# Reading a nanobody interface on a DUF7344 domain, one variant at a time

The target is a DUF7344 domain-containing protein from Halomarina, and the binder is a nanobody, numbered sequentially along its chain.

Target sequence: MTHTSNAATSTARDPETLPLSVAYDLVRDSSRREVVRLLSAHPGPWTVSSLATELAATEAEADAAAVVDEDPHTRAAVRLYHCHLPRFADADVVTFDAETGTVAPGEFLPSLLPLV

Starting nanobody, the first parent: QVQLVESGGGLVQAGGSLRLSCAASGYTGELILMGWFRQAPGKEREGVAAMNLETGGTLYADSVKGRFTISRDKGKNTVYLQMDSLKPEDTATYYCAALEWVPGSDDYLHWGQGTQVTVSS

Co-folded model of the target and the binder:
Amino acid sequence: MTHTSNAATSTARDPETLPLSVAYDLVRDSSRREVVRLLSAHPGPWTVSSLATELAATEAEADAAAVVDEDPHTRAAVRLYHCHLPRFADADVVTFDAETGTVAPGEFLPSLLPLV
Amino acid sequence: QVQLVESGGGLVQAGGSLRLSCAASGYTGELILMGWFRQAPGKEREGVAAMNLETGGTLYADSVKGRFTISRDKGKNTVYLQMDSLKPEDTATYYCAALEWVPGSDDYLHWGQGTQVTVSS
């Protein structure tokens, strides 16, 4: 069951509103760390597909001996679309349009960057 | 097996200072993030400060900005939390946390056993 919905309704008094526990949870995954780096260095335009290309290149280098039946781009795209980007969007770290697959920096992307 | 050993906790008067340390050992991968959480009785654990061990980048909870400083020993996986201008509401068990990166795997978050900080009014 979802619980807190009011973090997004906090208003003008919150210059840095990303809780550190949320930041820690978001940066626990190496792909999410790489997304933060990519979006911060190159703000856009990005899509799930173009982000997946960058993530797949990194994974292919790391798992060269293990890559057999999986298309690394497809694996990265699925994880981005269904897992990573929704989590980032929930925390206002990115904006993510699931219908078009477009991704852009969100309000709190700069808050996360020092940790990646 | 990763071990995080905290030290430096204690009893201090409001307005005083303490310095916590956390030494990491036993990791097989690379520690990429270390930091501090705290938990007061009856409350959820909350993040206090974090440091990226590669870049030195830091992030603080709003409640401690300007009073607490995270730092590290260069060349060692030991982090410190300098806590100045302590308030009774800083009373908590402080936990060291470390994020270990292991190639080809999900990253692992490790926790220390905690050290008590008590700030009396």
């Amino acid at each position: 069951m979802t619980h807190t919905s009011n973090a997004a309704t906090s208003t003008a008094r919150d210059p840095e509103t990303l809780p550190l526990s949320v930041a820690y949870d978001l940066v626990r995954d190496s792909s999410r760390r790489e997304v933060v780096r990519l979006l911060s260095a190159h703000p856009g335009p990005w899509t799930v597909s173009s982000l997946a290309t960058e993530l797949a290149a990194t994974e292919a280098e790391a798992d060269a001996a293990a890559v057999v039946d999986e298309d690394p781009h497809t694996r990265a795209a699925v994880r981005l679309y269904h897992c990573h980007l929704p989590r980032f969007a929930d925390a206002d770290v990115v904006t993510f349009d699931a219908e078009t697959g477009t991704v852009a920096p969100g309000e709190f992307l700069p808050s996360l960057l020092p940790l990646v | 097996q990763v071990q995080l050993v905290e030290s430096g906790g204690g009893l201090v008067q409001a307005g005083g200072s303490l310095r916590l340390s956390c030494a990491a050992s036993g990791y097989t991968g690379e520690l990429i993030l270390m930091g501090w959480f705290r938990q007061a009785p009856g409350k959820e654990r909350e993040g206090v400060a974090a440091m990226n061990l590669e870049t030195g980048g830091t992030l603080y909870a709003d409640s401690v900005k300007g009073r607490f400083t995270i730092s590290r020993d260069k060349g060692k996986n030991t982090v410190y939390l300098q806590m100045d201008s302590l308030k009774p509401e800083d009373t908590a068990t402080y936990y060291c946390a470390a994020l270990e990166w292991v190639p080809g795997s999900d990253d692992y978050l490790h926790w220390g056993q905690g050290t008590q900080v008590t700030v009396s009014s």

Every structure and every binding effect described here is a computed prediction, not a measurement.

## 1. L59->Y + L99->F + L109->Y

This variant gives the nanobody three aromatic side chains in place of leucines, one in CDR2 (59) and two in CDR3 (99 and 109), and by the model it is much less likely to bind. In the parent, L59 nestles against the target's L20 and L115, L99 lies on the target's R28, and L109 covers Y24 and R28. The model finds no reliable placement for the variant, so its new contacts can't be read. A plausible reason is size: rings may not fit where leucines did. The starting design remains the parent.

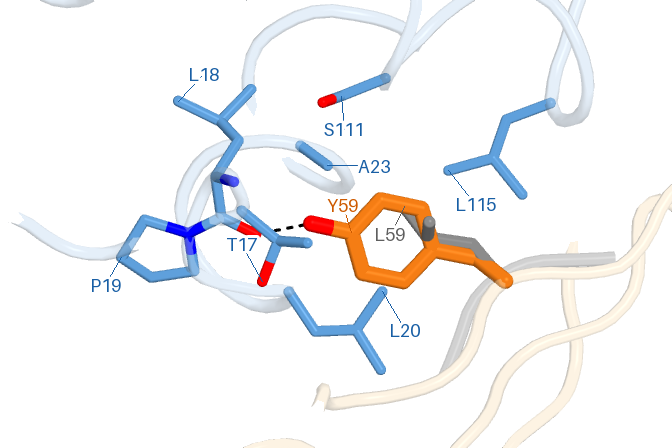
Close-up of L59->Y, with the old side chain gray, the new one orange and the target's T17, L18, P19, L20, A23, S111 and L115 blue. Here and below, any dashes link polar atoms that lie close in one sampled model; some don't hold up in repeat predictions, and the text doesn't count them.

## 2. G35->S + A50->T

Here two small residues, G35 at the end of CDR1 and A50 at the start of CDR2, each become slightly larger and more polar. Predicted affinity falls by a large margin. In the parent, the backbone of G35 hydrogen-bonds to the target's Y24, and the A50 methyl sits against Y24 and L115. No trustworthy pose emerges for the variant. Perhaps this tight spot has little room for added polar groups, though the pair can't be separated. The parent is unchanged.

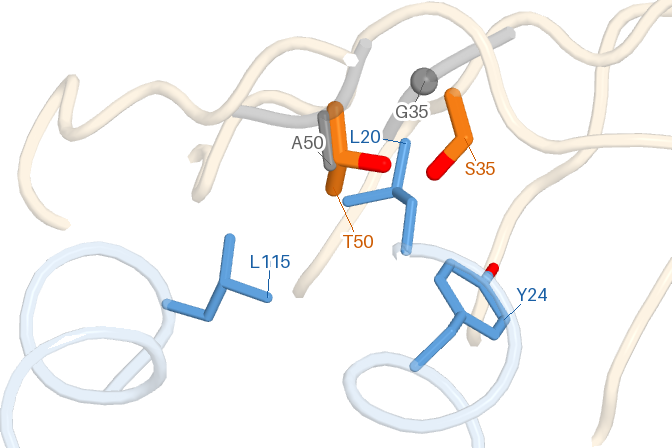
Close-up of G35->S and A50->T beside the target's L20, Y24 and L115.

## 3. L33->D + D107->E

L33 in CDR1 trades a greasy side chain for a charged one, while D107 in CDR3 keeps its negative charge and grows longer. The model expects affinity to stay about the same. L33 rests on the target's Y24 and L115; D33 keeps only L115, although the neighboring M34 gains a backbone hydrogen bond to Y24. D107 forms a salt bridge with the target's R33. E107 preserves it, touches R28 and S30 as well, and its side chain hydrogen-bonds to the backbone of S30. The gains near 107 may offset the loss at 33. With no predicted improvement, neither mutation is carried forward.

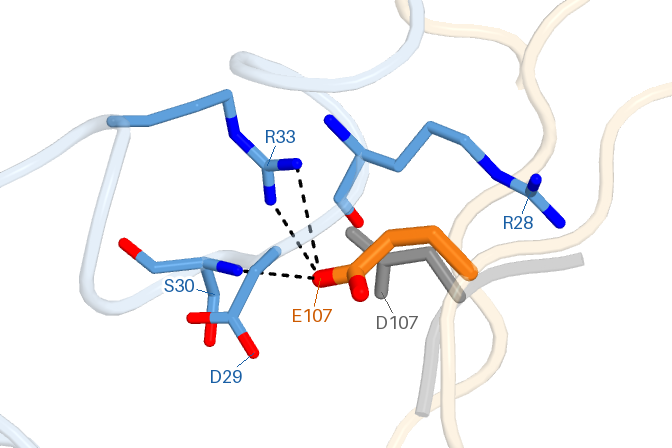
Close-up of D107->E near the target's R28, D29, S30 and R33.

## 4. I32->V + N52->S + G57->S

This variant trims I32 in CDR1, shortens N52 in CDR2, and gives G57, also in CDR2, a small polar side chain. It is predicted to bind far worse. The parent's I32 lies against the target's R33, and G57 only grazes P114 and L115. N52 does more: its side chain hydrogen-bonds to the backbone of L115 and V116. The model offers no dependable pose for the replacements. Serine is shorter than asparagine, so it may not reach that backbone, but the three changes arrive together. The parent stays put.

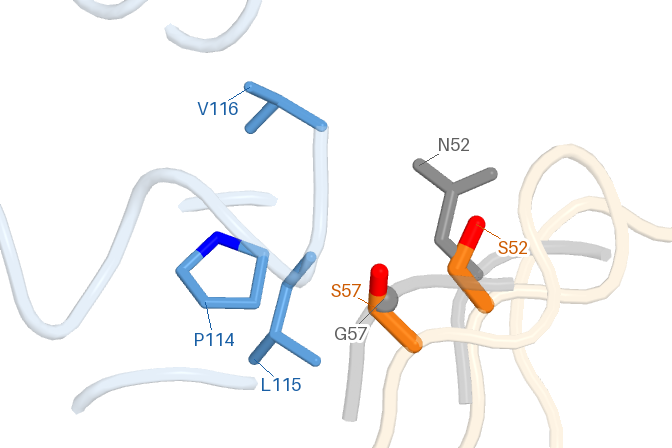
Close-up of N52->S and G57->S beside the target's P114, L115 and V116.

## 5. G57->L + T58->L

Two neighboring CDR2 residues, a glycine and a threonine, both become leucine. The variant is expected to reduce affinity strongly. In the parent, both positions make only glancing contact with the target's P114 and L115. Leucines could in principle add greasy contact to such residues, yet the complex can't be placed with confidence. One possible reason is that two bulky side chains in a row crowd this edge. The starting design is still the parent.

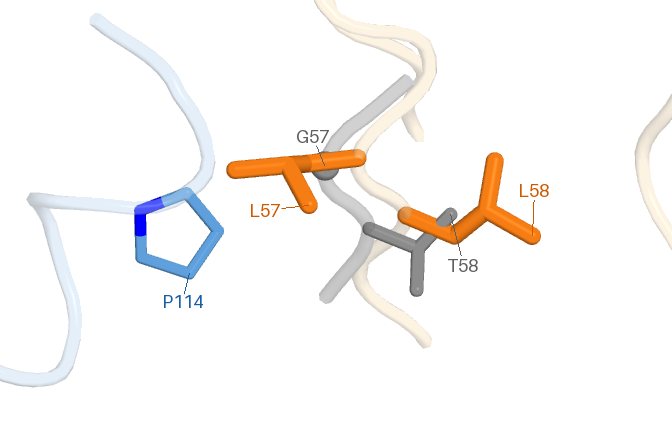
Close-up of G57->L and T58->L beside the target's P114.

## 6. T55->L + L99->F + L109->P

T55 in CDR2 becomes greasier, L99 in CDR3 becomes aromatic, and L109, also in CDR3, becomes proline. By the model, this variant is less likely to bind. The parent's T55 lightly meets the target's P114 and V116, L99 covers R28, and L109 reaches Y24 and R28. How the new residues sit is unclear, because the predicted pose is unreliable. Proline restricts the backbone, which may disturb the CDR3 loop, but the model doesn't isolate that effect. Nothing is carried forward.

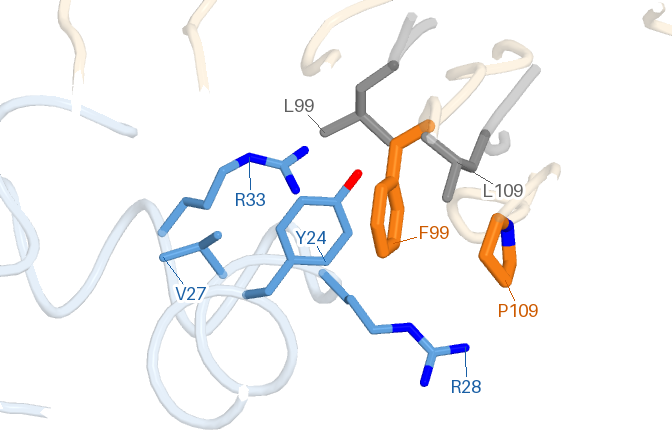
Close-up of L99->F and L109->P near the target's Y24, V27, R28 and R33.

## 7. G35->K + A50->M + G104->N

Three small residues grow: G35 in CDR1 gains a long, positively charged chain, A50 in CDR2 a long greasy one, and G104 in CDR3 a polar one. Predicted affinity falls. K35 now lies against the target's Y24, but the backbone hydrogen bond from position 35 is gone. M50 gains contact with L20 and A23 while keeping Y24 and L115, and N104 just brushes A62 and D63. Meanwhile F37 loses Y24, and N52 loses its hydrogen bond to the backbone of V116. The larger side chains may displace these neighbors, so more contact at one residue isn't a net gain. The parent holds.

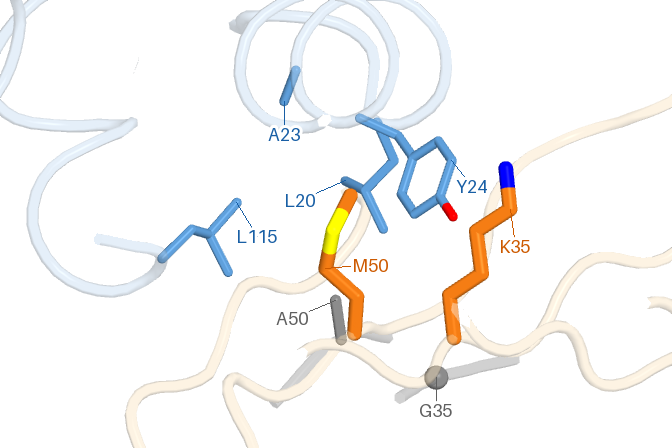
Close-up of G35->K and A50->M beside the target's L20, A23, Y24 and L115.

## 8. W101->Y + D106->E

Both mutations fall in CDR3: W101 becomes a smaller aromatic, and D106 keeps its charge but gains length. The variant is expected to enhance affinity greatly. Y101 touches the target's R33 as lightly as W101 did. Position 106 changes more: D106 has no steady contact, whereas E106 lies along R28 and forms a salt bridge with R32. Next to it, the backbone of D107 gains hydrogen bonding with R28. The longer acid probably reaches arginines that aspartate couldn't, though W101->Y isn't tested separately. Both mutations are carried forward into a new parent.

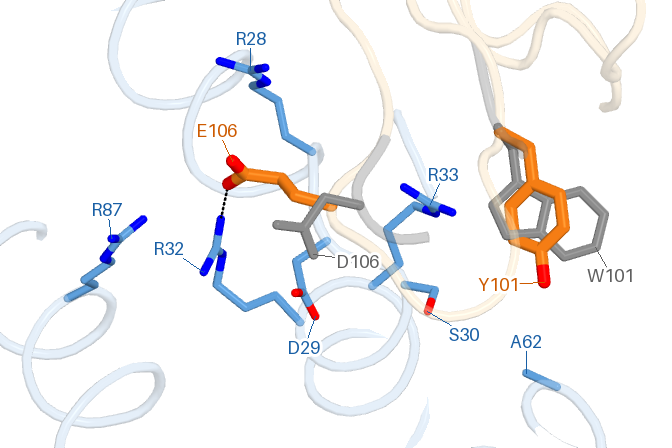
Close-up of W101->Y and D106->E among the target's R28, D29, S30, R32, R33, A62 and R87.

## 9. L33->I + G104->D + L109->E

L33 in CDR1 changes only its branching, while G104 and L109 in CDR3 both become acids. This variant is predicted to bind better than the new parent. I33 keeps the target's Y24 and exchanges L115 for V27. D104 settles against A64. L109 only skimmed Y24 and R28 in this parent; E109 forms a salt bridge with R28, as E106 now does too. There are costs, including the loss of A50's contact with Y24 and of N52's hydrogen bond to the backbone of V116. Added negative charge beside R28 is a likely benefit, but the trio is judged as a whole. All three mutations join the parent.

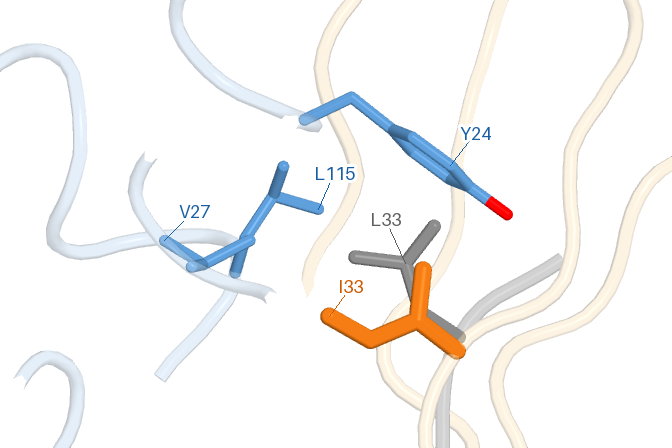
Close-up of L33->I beside the target's Y24, V27 and L115.

## 10. N52->V + E106->Y + D107->W

N52 in CDR2 loses its polar group, and the CDR3 acids E106 and D107 become large aromatics. Predicted affinity drops sharply. In the parent, N52's side chain hydrogen-bonds to the backbone of the target's L115, E106 forms salt bridges with R28, R32 and R87, and D107 pairs with R33. The variant has no reliable pose. Removing two negative charges that face a cluster of arginines is a plausible cause, with the loss at N52 possibly adding to it. The parent from variant 9 remains.

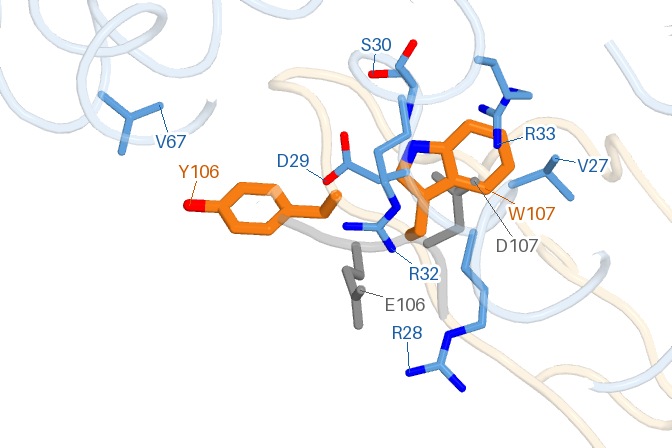
E106->Y and D107->W, with the variant laid onto the earlier design's pose, near the target's V27, R28, D29, S30, R32, R33 and V67.

## 11. T58->G + S105->F

T58 in CDR2 loses its side chain, and S105 in CDR3 gains a large aromatic one. By the model, the variant is less likely to bind. G58 still only grazes the target's P114, as T58 did, and nearby L59 picks up contact with P114. S105 lightly touches D29; F105 has no steady contact with the target. E106 also ends up near D29, where like charges repel. That closeness may contribute, but the contact changes are too modest to settle the matter. The parent is kept.

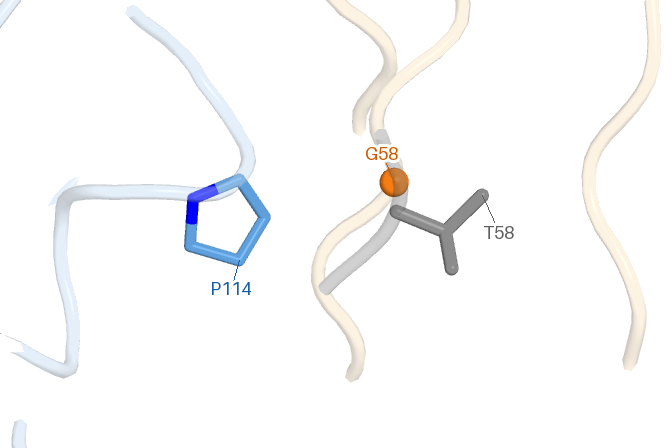
Close-up of T58->G beside the target's P114.

## 12. D104->I + E106->G + E109->R

Three CDR3 acids disappear: D104 becomes greasy, E106 loses its side chain, and E109 reverses its charge. The variant is predicted to bind much worse. I104 shifts from the target's A64 to A65. G106 has no steady contact, so the salt bridges with R28, R32 and R87 vanish. R109 finds a salt bridge with D25 but now sits close to R28, a like charge. D107 also loses its backbone-to-backbone hydrogen bond with R28. Taking negative charge away from an arginine-rich surface is the likeliest reason. None of the three mutations is kept.

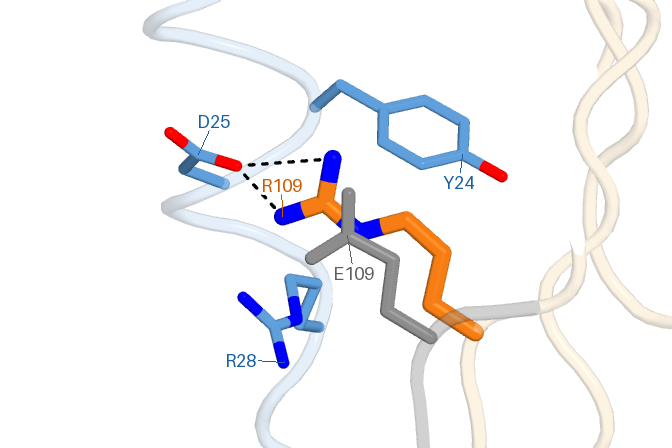
Close-up of E109->R near the target's Y24, D25 and R28.

## 13. M51->I + E109->Y

M51 in CDR2 becomes a branched greasy residue, and E109 in CDR3 exchanges its charge for an aromatic ring. Predicted affinity falls. I51 grazes the target's L115 just as M51 did. Y109 covers Y24 and R28, and its side chain hydrogen-bonds to the backbone of Y24, but the salt bridge with R28 is lost. I33 and L99 both lose Y24. The missing charge pair is a reasonable explanation, since the ring's new contacts don't appear to compensate. The parent carries on unaltered.

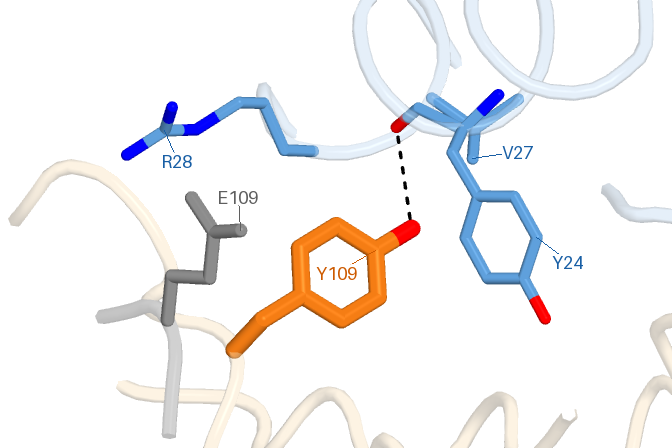
Close-up of E109->Y near the target's Y24, V27 and R28.

## 14. M51->P + N52->E + T55->I

All three mutations lie in CDR2: M51 becomes a rigid proline, N52 gains a negative charge, and T55 turns greasy. The model expects a large loss of affinity. The parent's M51 and T55 make only light contact, with the target's L115 and with P114 and V116 respectively. N52 is the anchor, its side chain hydrogen-bonded to the backbone of L115. No confident placement is found for the variant. Proline's stiffness may distort the loop, but the charge at 52 could matter equally. The parent doesn't change.

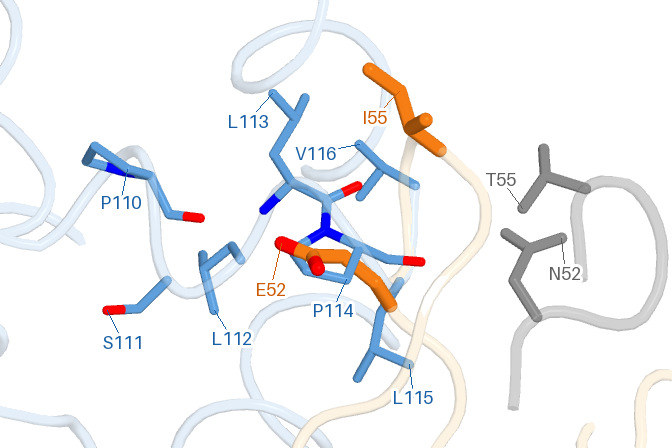
N52->E and T55->I, with the variant laid onto the earlier design's pose, near the target's P110, S111, L112, L113, P114, L115 and V116.

## 15. L59->Y + L99->W

L59 in CDR2 and L99 in CDR3 become large aromatics that can also hydrogen-bond. The variant is much less likely to bind, by the model. Locally it looks rich: Y59 keeps the target's L20 and L115, adds A23 and S111, and hydrogen-bonds through its side chain to the backbone of L18, while W99 keeps Y24 and R28 and gains a hydrogen bond to Y24. Elsewhere, I32 loses R33, A50 loses L115, and D104 comes close to the like-charged D63. The bulk may push neighbors out of place, yet the contacts don't fully explain so large a drop. Both leucines stay.

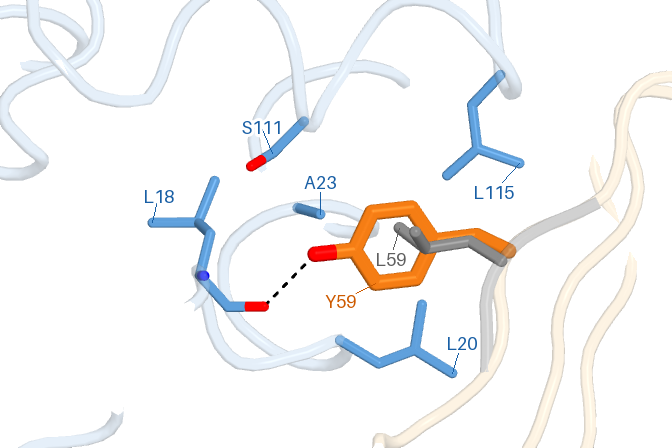
Close-up of L59->Y beside the target's L18, L20, A23, S111 and L115.

## 16. I32->T + D104->G + S105->Q

I32 in CDR1 becomes smaller and more polar, D104 in CDR3 returns to the glycine of the starting design, and its neighbor S105 becomes a longer polar residue. The variant is expected to enhance affinity. T32 still lies against the target's R33. G104 gives up contact with A64, but its backbone hydrogen-bonds to R75. Q105 touches D29 as faintly as S105 did, while E106 now rests against D29. The new bond to R75 may help, though no single mutation can claim the gain. All three go into the new parent.

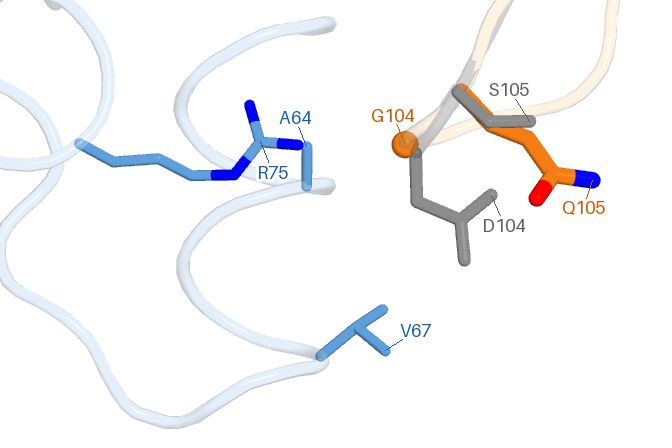
Close-up of D104->G and S105->Q near the target's A64, V67 and R75.

## 17. I33->T + G57->L + G104->R

I33 in CDR1 becomes more polar, G57 in CDR2 gains a greasy side chain, and G104 in CDR3 gains a long positive one. This variant is predicted to bind worse. T33 keeps the target's Y24 but loses V27. L57 makes firm contact with P114, and R104 lies against D63 in place of the backbone hydrogen bond to R75. N52's side chain now hydrogen-bonds to the backbone of P114 and V116 rather than L115. E106 loses its salt bridge with R28, which may outweigh the gains. The parent from variant 16 stands.

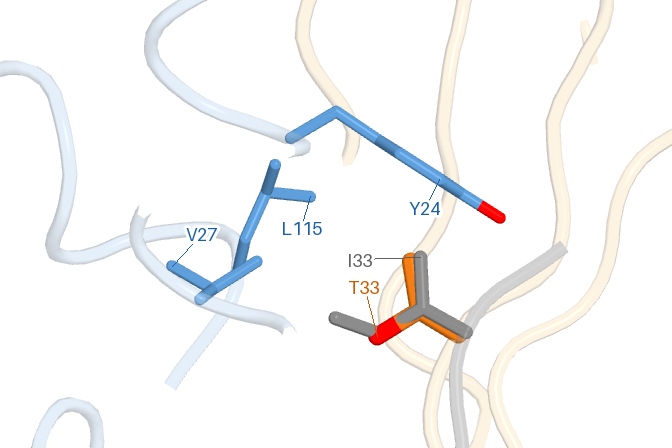
Close-up of I33->T beside the target's Y24, V27 and L115.

## 18. T55->F + G57->H + L99->M

T55 and G57 in CDR2 both take on rings, and L99 in CDR3 becomes a more flexible greasy residue. Predicted affinity falls steeply. F55 touches the target's V116 lightly and no longer meets P114, whereas H57 now sits firmly on P114. M99 keeps both Y24 and R28. G104 loses its backbone hydrogen bond to R75. That loss alone hardly accounts for the size of the drop, and the contacts offer no clearer reason. None of these mutations is retained.

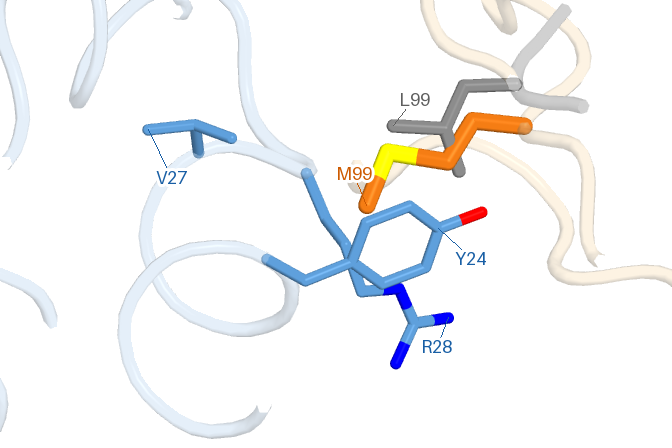
Close-up of L99->M near the target's Y24, V27 and R28.

## The final design

The best design overall is the parent from variant 16. It combines I32->T, L33->I, W101->Y, S105->Q, D106->E and L109->E, with position 104 back at glycine, and it is predicted to bind far better than the starting nanobody.

Final nanobody: QVQLVESGGGLVQAGGSLRLSCAASGYTGELTIMGWFRQAPGKEREGVAAMNLETGGTLYADSVKGRFTISRDKGKNTVYLQMDSLKPEDTATYYCAALEYVPGQEDYEHWGQGTQVTVSS

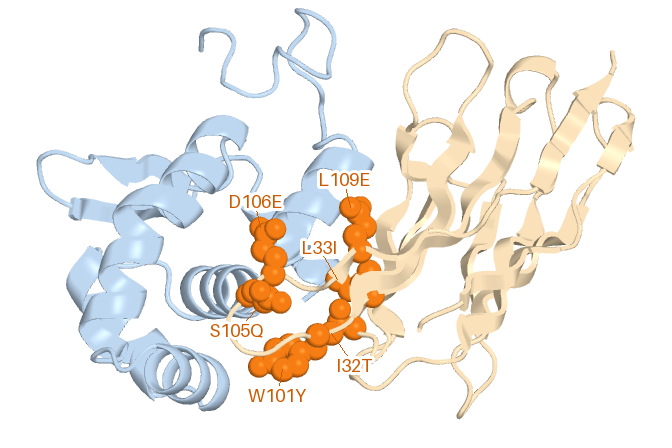
The whole final complex, with the target pale blue, the binder pale orange, and the side chains that differ from the start shown as orange spheres.

## What this target wants from a binder

The predictions favor negative charge in CDR3, facing the target's R28, R32, R33 and R87. Glutamate suits 106 and 109, and an acid suits 107, where aspartate is the tested choice and glutamate appears tolerable. Variants that replace the acids at 106 or 109 with neutral or positive residues all fare worse, though always alongside other mutations.

Around the target's L20, Y24 and L115, the predictions favor keeping a snug, mostly greasy surface: leucine at 59 and 99, and alanine at 50. Larger or more polar replacements there appear only in losing combinations. Position 33 is more forgiving: isoleucine belongs to the best design, and even aspartate appears in a variant with unchanged predicted affinity.

Asparagine at 52 is worth keeping for its side-chain hydrogen bond to the target's backbone; serine, valine and glutamate all occur in variants with large predicted losses. Glycine looks safest at 35 and 57, while at 104 both glycine and aspartate occur in improved designs.

What to avoid, then, is positive charge near the arginines, bulk in the tight spots, and trust in local contact alone. Several variants gain contacts at the mutated residue and are still predicted to bind worse. Because the mutations were tested in groups, these remain preferences to test one at a time, not rules.